# Designing a nanobody against an archaeal CYTH domain-containing protein

Target, a CYTH domain-containing protein from Archaea: MPEHMEIERRFIVDGREAKPWRAVGEAVSIEQHYGVGEWLSVEGDTLTHGGEVVAALGEQQRRHLNEVSDWTTRLRRKNATYTLTYKSRLSKDTSLELEWTVASEMAEQLLENGPFPSVRKTRYVVTRPDGFIWEVDEFEGALAGLVLAEVELQSSDQLVTMPEWVGHEITGLGSWSNRALAETLARESA

Starting nanobody, numbered sequentially along its chain: QVQLVESGGGLVQSGDSLRLSCTASGRTSGIFSMGWYRQAPGKRRELVADIIFGEYISYADSVKGRFTISRDNTKDTVYLQMNSLKPEDTAVYYCNAYVLRESRLYWGKGTQVTVSS

Structure prediction before any mutation:
Amino acid sequence: MPEHMEIERRFIVDGREAKPWRAVGEAVSIEQHYGVGEWLSVEGDTLTHGGEVVAALGEQQRRHLNEVSDWTTRLRRKNATYTLTYKSRLSKDTSLELEWTVASEMAEQLLENGPFPSVRKTRYVVTRPDGFIWEVDEFEGALAGLVLAEVELQSSDQLVTMPEWVGHEITGLGSWSNRALAETLARESA
Amino acid sequence: QVQLVESGGGLVQSGDSLRLSCTASGRTSGIFSMGWYRQAPGKRRELVADIIFGEYISYADSVKGRFTISRDNTKDTVYLQMNSLKPEDTAVYYCNAYVLRESRLYWGKGTQVTVSS
Repeated sequence: MPEHMEIERRFIVDGREAKPWRAVGEAVSIEQHYGVGEWLSVEGDTLTHGGEVVAALGEQQRRHLNEVSDWTTRLRRKNATYTLTYKSRLSKDTSLELEWTVASEMAEQLLENGPFPSVRKTRYVVTRPDGFIWEVDEFEGALAGLVLAEVELQSSDQLVTMPEWVGHEITGLGSWSNRALAETLARESA
Repeated sequence: QVQLVESGGGLVQSGDSLRLSCTASGRTSGIFSMGWYRQAPGKRRELVADIIFGEYISYADSVKGRFTISRDNTKDTVYLQMNSLKPEDTAVYYCNAYVLRESRLYWGKGTQVTVSS
């Protein structure tokens, strides 16, 4: 698998009364903020905020940052860990993703430049009998009631047994992306 | 419960236009998205277009520039304007709606669109 490539399929979860993913999945609290890259600069081998180092760049990450111009940028808080992501979509199911762990103090400084378009969700990580890892996201706040699921793949042509709670596939539909949802919420509150 | 009723399908010639409509009724206050999917014989149902919050729109690549999704000033009716129709657009067109409170997709019964060469 090429470095920094992620392949995934996305689904709406059918709104059953039972939520079996909760019983077997590990819950993770997630908050995601979009557009943070507007406040970051590439300086030599680093990403910086106001001259302070946010992340060190590997050689291939630096090349991707020079070659790609259509990044979606995101700061994610996952429980107590902050991750900065630069994501560019390559195809319906495949994205280029660059990621760095960010110190909490720097993440909080970045967030002071907000408010940013944001979503909150609880993610349940479920390993199925076929070995595939599913991430079931229950959205919160104004999106409460929205449940989406993702399965990570090693290749686009893998056969995946669908859990009974999976509804219609939405892979590659931009209107259902976390970024689009966050931007829509930001406009509703303005 | 939400019920969806499609209308506007028919038989047309290649190059013609059609306008589909879909009206939701029942407990419609929680509708988060509405959209159009289509299913040709022997194929899987595929997205055509959708609207989230009535504002954020996606199109399938195969229809971009030819089809336009829209809604009236209420949030309960969406339209699909289909221009420059091709025989490949022949399918049953289904409306759907996602209701947040129920975490559920609702589907209409579909309307047939047939494009002759």

All structures and outcomes here are computed predictions, not laboratory measurements.

## The surface around target Trp176

What does Y98K do in the binder's CDR3 loop? The calculation strongly disfavors it, so the starting design remains the template, the design on which the next variant is built. Tyr98 lies against target Ile12, Leu146 and Trp176 and hydrogen-bonds to the backbone of Gly145 and Val147. With lysine, the binder cannot be placed reliably, perhaps because a flexible, charged chain suits this hydrophobic patch poorly.

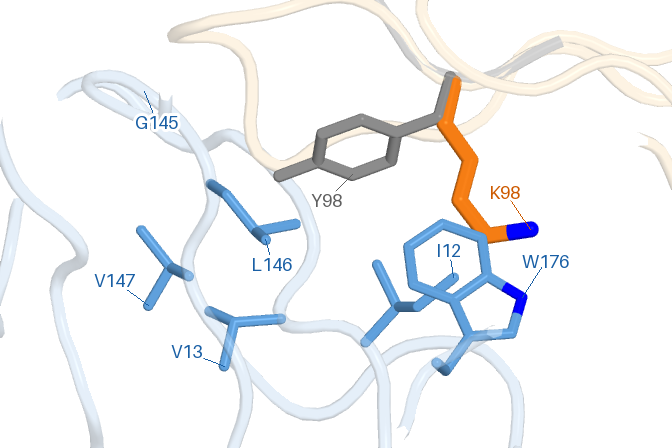
Y98K laid onto the template's pose, with the old side chain gray, the new one orange, and target residues including Ile12, Leu146 and Trp176 blue. Throughout, dashed lines are the polar contacts of just the one model drawn; the text counts only contacts that most of the models share.

How does S33W, in CDR1, fare? It is favored and becomes the template. Ser33 touches only target Trp176, whereas tryptophan also reaches Leu146, Ser175 and Leu181 and hydrogen-bonds to the Ser175 backbone. The large ring probably fills space that serine leaves open. Binder Phe32 gives up its contacts with target Leu146, Trp176 and Leu181, while binder Tyr37 gains a hydrogen bond to target His168.

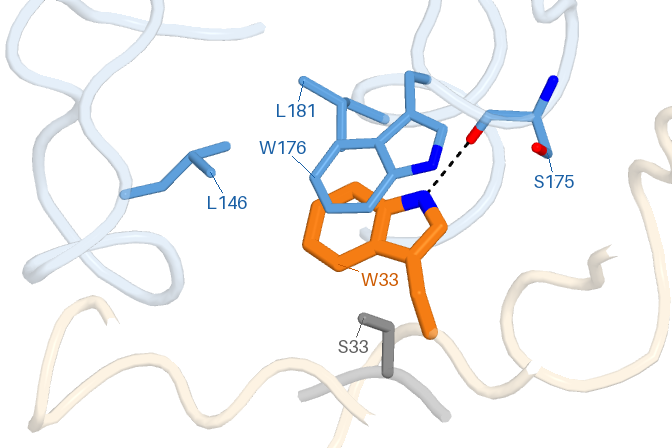
S33W among target Leu146, Ser175, Trp176 and Leu181.

Does I52L, in CDR2, make a difference? The calculation is essentially indifferent, and Ile52 stays. Leucine keeps the contact with target Thr184 and trades Ser175 for Leu181. Binder Trp33 loses touch with target Leu146 and Ser175, but binder Phe32 regains target Leu146 and Trp176, so gains and losses may cancel.

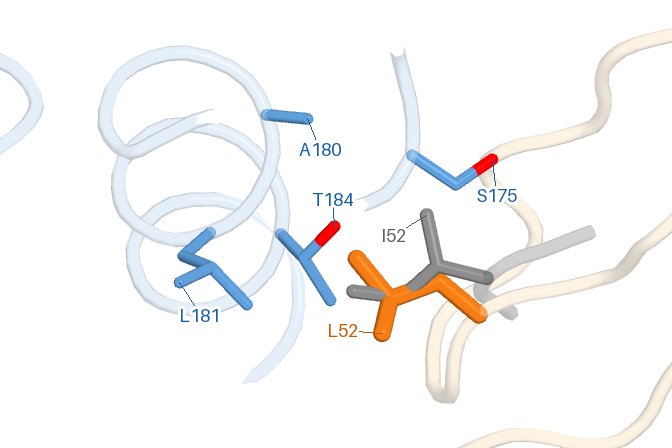
I52L beside target Ser175, Leu181 and Thr184.

## CDR3 and the neighboring loops

What happens with Y98G? This variant is heavily disfavored. Glycine removes the ring that rests on target Ile12, Leu146 and Trp176, and no dependable binding arrangement emerges. Since glycine adds no charge, losing the tyrosine appears to be costly in itself.

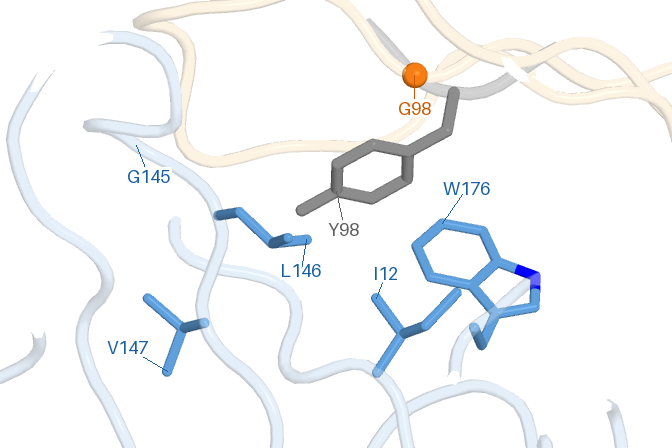
Y98G with target Ile12, Leu146 and Trp176.

And Y98W, at the same position? It too is strongly disfavored, and the template keeps Tyr98. Tryptophan could in principle cover target Ile12, Leu146 and Trp176 as tyrosine does, yet the binder's placement again becomes uncertain. The site seems to depend on ring size and shape as well as aromatic character.

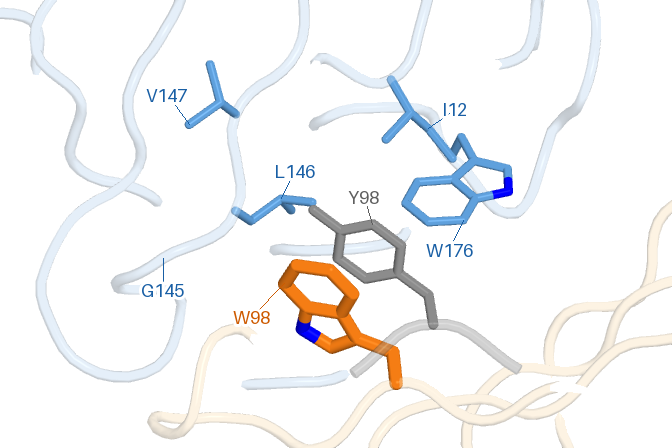
Y98W facing target Ile12, Leu146 and Trp176.

How does the calculation treat S103V, further along CDR3? It disfavors the replacement by a wide margin. Ser103 hydrogen-bonds to the backbone of target Gly145, and its own backbone bonds with that of target Gly15. Valine makes neither bond and instead rests against target Arg16 and Gly145. Its branched, nonpolar side chain may fit badly so close to the target's backbone.

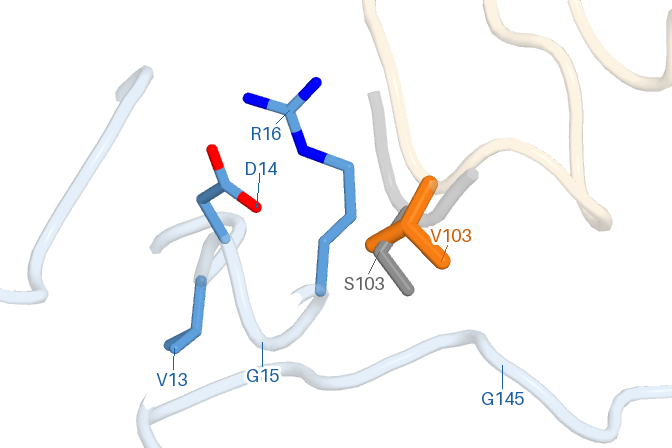
S103V near target Gly15, Arg16 and Gly145.

What follows from W33R, back in CDR1? The variant is sharply disfavored. Arginine retains target Trp176 but loses tryptophan's contacts with Leu146, Ser175 and Leu181, and binder Asp50 loses its hydrogen bond to target Trp176. Binder Phe32 and Phe53 pick up some packing, apparently too little to offset exchanging a broad ring for a charge in largely hydrophobic surroundings.

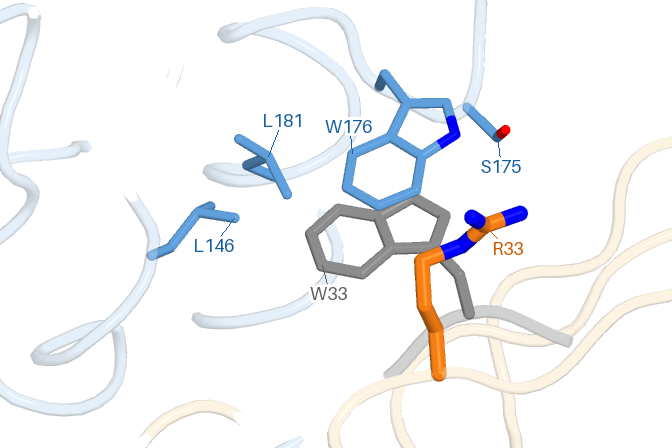
W33R with target Leu146, Ser175, Trp176 and Leu181.

Where does S103T stand? It is disfavored, though less severely than valine, and Ser103 stays. Threonine has a hydroxyl and keeps the hydrogen bond to target Gly145, which may explain the smaller penalty. It also presses against that glycine, and the backbone bond to target Gly15 disappears. Threonine and valine both branch next to the main chain, suggesting that room is limited here.

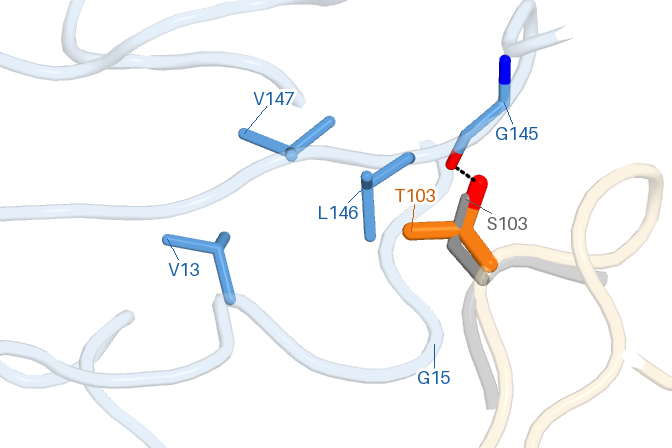
S103T beside target Gly15, Gly145 and Leu146.

What is the effect of I52F in CDR2? The calculation disfavors it, leaving the template unchanged. Like leucine, phenylalanine touches target Leu181 and Thr184 instead of Ser175 and Thr184, and binder Trp33 loses its contacts with target Leu146 and Ser175. This time binder Phe32 gains nothing in return, which could be why the two replacements fare differently.

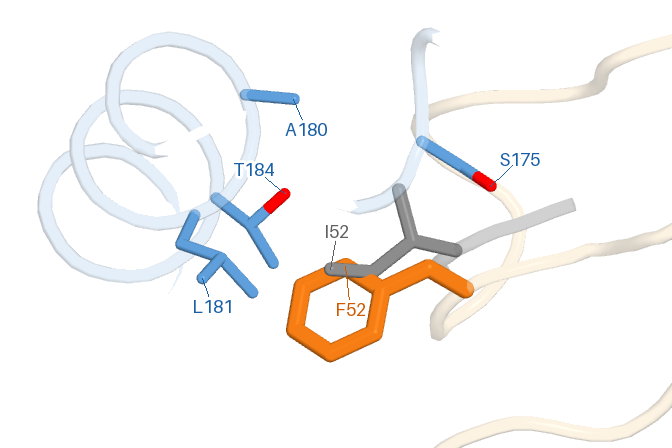
I52F near target Ser175, Leu181 and Thr184.

## The helix at target Ala180 and the loop at Leu143

How does Y56W, also in CDR2, compare with the template? It is favored and is carried forward. Tyr56 lies on target Ser175, Ala180 and Glu183 and hydrogen-bonds to Arg179 and Glu183. Tryptophan preserves that packing and a bond to Glu183, while leaning on Arg179 instead of bonding to it. One possible reading is that this helical surface suits a more hydrophobic ring.

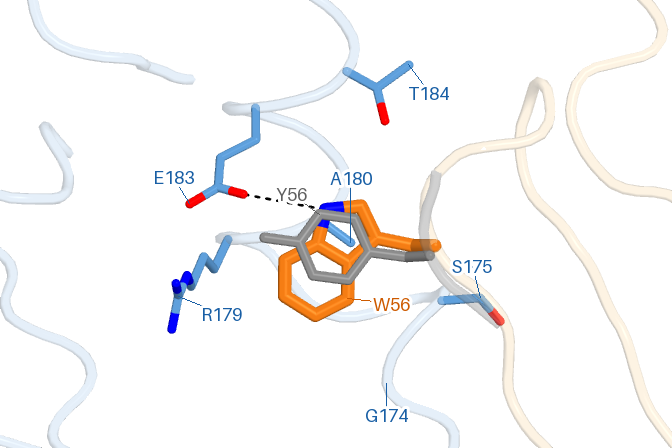
Y56W against target Ser175, Arg179, Ala180 and Glu183.

What comes of L100Q in CDR3? It is strongly disfavored. Leu100 sits against target Leu143 and Leu146. Glutamine loses Leu146, although it touches target Leu143, Ala144 and Gly145 and hydrogen-bonds to the backbone of Ala142, Leu143 and Ala144. Polar groups must shed water to form such bonds, so the new bonds probably fail to repay the lost hydrophobic packing.

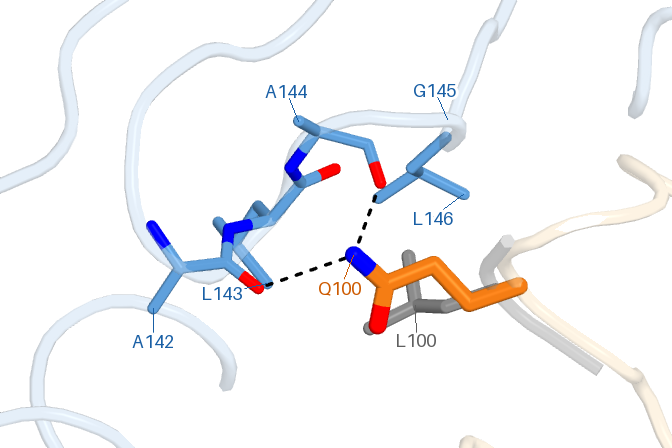
L100Q along the target loop from Ala142 to Leu146.

What about the smaller side chain of L100S? The calculation heavily disfavors this as well, and Leu100 remains. Serine only grazes the target loop from Leu143 to Leu146, despite a new contact elsewhere between binder Ile52 and target Leu181. Both polar replacements point to a need for nonpolar bulk against the loop's leucines.

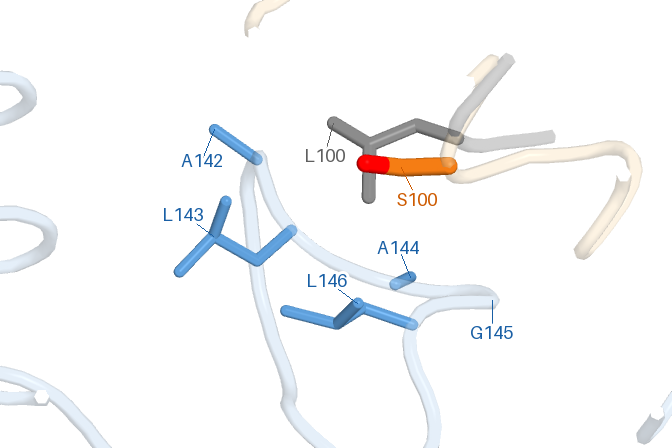
L100S with target Leu143, Ala144, Gly145 and Leu146.

Does W56F change the picture? It is neither favored nor disfavored, so the template keeps Trp56. Phenylalanine still covers target Ser175, Ala180 and Glu183, but lacks the Arg179 contact and the hydrogen bond to Glu183. Neither therefore seems essential, and the contacts alone do not explain tryptophan's advantage over tyrosine.

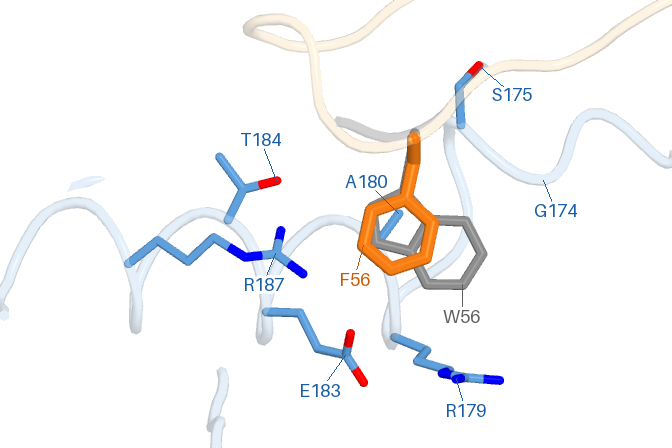
W56F beside target Ser175, Arg179, Ala180 and Glu183.

## The helical stretch from target Ser175 to Glu188

How does the design respond to D50Y in CDR2? The variant is disfavored by a large margin. Asp50 hydrogen-bonds to target Ser175 and Trp176, whereas with tyrosine the calculation finds no trustworthy arrangement of the complex. A bulky ring plausibly cannot fit where the short carboxylate makes those bonds.

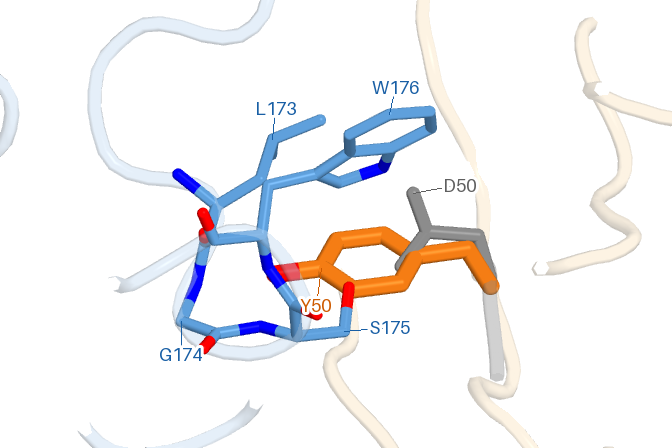
D50Y laid onto the template's pose, with target Leu173, Gly174, Ser175 and Trp176.

What does W33R do now that the template carries Trp56? Once again it is strongly disfavored, and Trp33 stays. Of tryptophan's target partners, arginine keeps only Trp176. Binder Ile52 also parts from target Thr184, and binder Trp56 from target Arg179. The same outcome in both settings supports the idea that this site needs a large, uncharged ring.

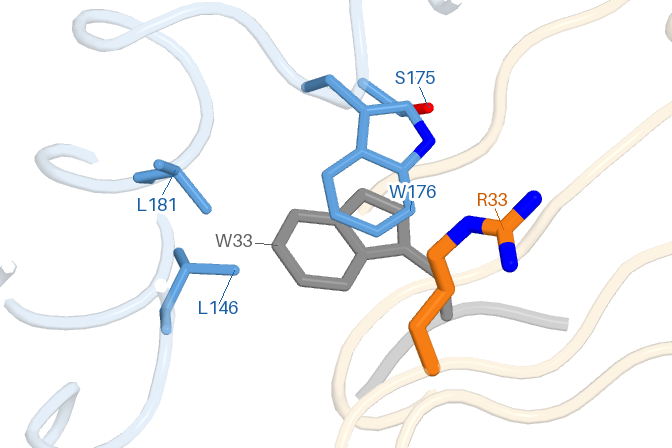
W33R among target Leu146, Ser175, Trp176 and Leu181.

How is F53R, in CDR2, judged? The calculation favors it, and it joins the template. Phe53 rests on target Thr184, while arginine forms a salt bridge with target Glu188 instead. Pairing opposite charges is the likely benefit. Meanwhile, binder Ile52 shifts from target Ser175 to Leu181, and binder Ser103 loses its backbone bond to target Gly15, so that bond appears dispensable.

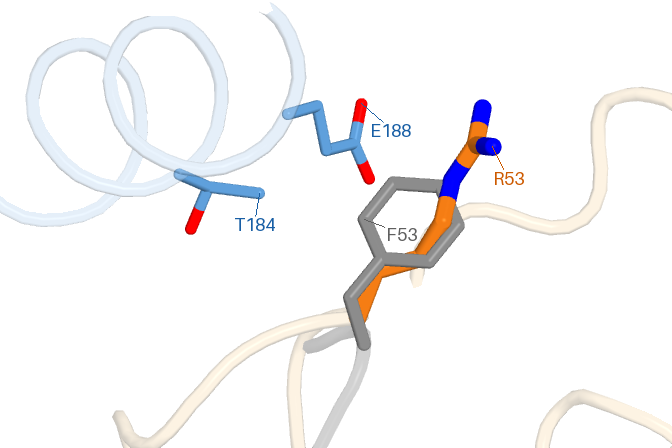
F53R with target Thr184 and Glu188.

## CDR3 beside target Gly145

What does Y98R do on this template? It is sharply disfavored and is not kept. Arginine merely brushes target Gly145 and Leu146, giving up tyrosine's packing on Ile12, Leu146 and Trp176. Other contacts rearrange: binder Asp61 gains a salt bridge to target Lys92, and binder Tyr37 loses its bond to target His168. As with the other replacements here, losing tyrosine's close fit is the simplest explanation.

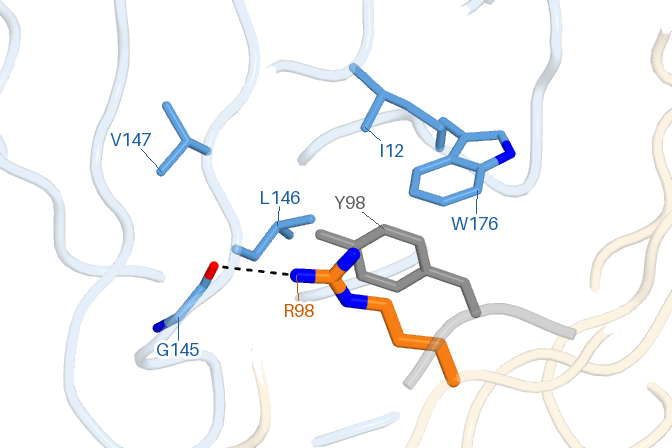
Y98R near target Ile12, Gly145, Leu146 and Trp176.

What is the result of S103G? The calculation rates it about level with the template, which retains Ser103. Glycine loses the hydrogen bond to target Gly145 and makes only faint contact there. That bond thus seems to matter little on this template, and the penalties for valine and threonine more likely reflect their branched bulk than missing bonds alone.

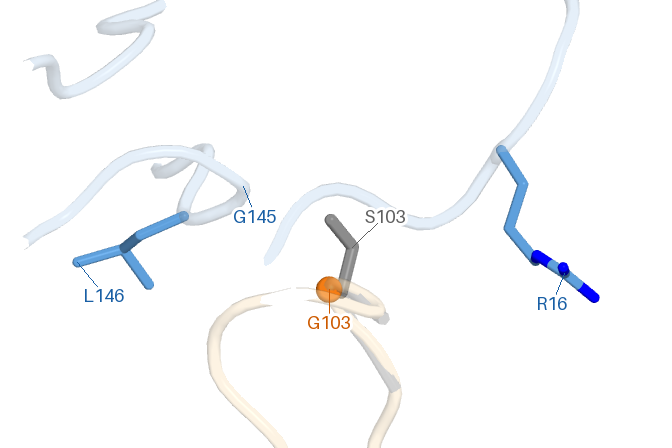
S103G beside target Arg16, Gly145 and Leu146.

## The whole interface

The best design overall is S33W+F53R+Y56W. The calculation strongly favors it over the starting nanobody and predicts its interface with confidence.

Its sequence: QVQLVESGGGLVQSGDSLRLSCTASGRTSGIFWMGWYRQAPGKRRELVADIIRGEWISYADSVKGRFTISRDNTKDTVYLQMNSLKPEDTAVYYCNAYVLRESRLYWGKGTQVTVSS

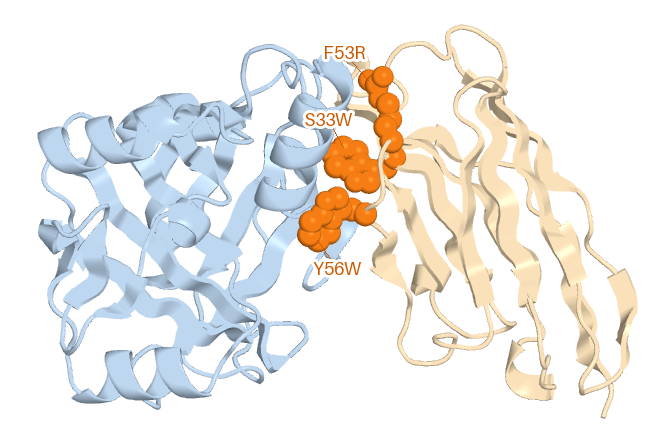
The whole complex, with the target pale blue, the binder pale orange and the side chains of S33W+F53R+Y56W as orange spheres.

The predictions favor a binder that covers the target's hydrophobic patch with well-fitted side chains: Trp33 against target Leu146, Trp176 and Leu181, Tyr98 against target Ile12, Leu146 and Trp176, and Leu100 against target Leu143 and Leu146.

Around that core, they favor a short hydrogen-bonding aspartate at binder position 50, isoleucine or leucine at 52, and an arginine at 53 to pair with target Glu188. Tryptophan and phenylalanine serve about equally at binder position 56, as do serine and glycine at 103.

By the same predictions, the binder should avoid arginine at 33, aromatic bulk at 50 or 52, polar side chains at 100 and branched ones at 103. Tyr98 is best left alone, since the smaller, larger and positively charged replacements tried are all strongly disfavored.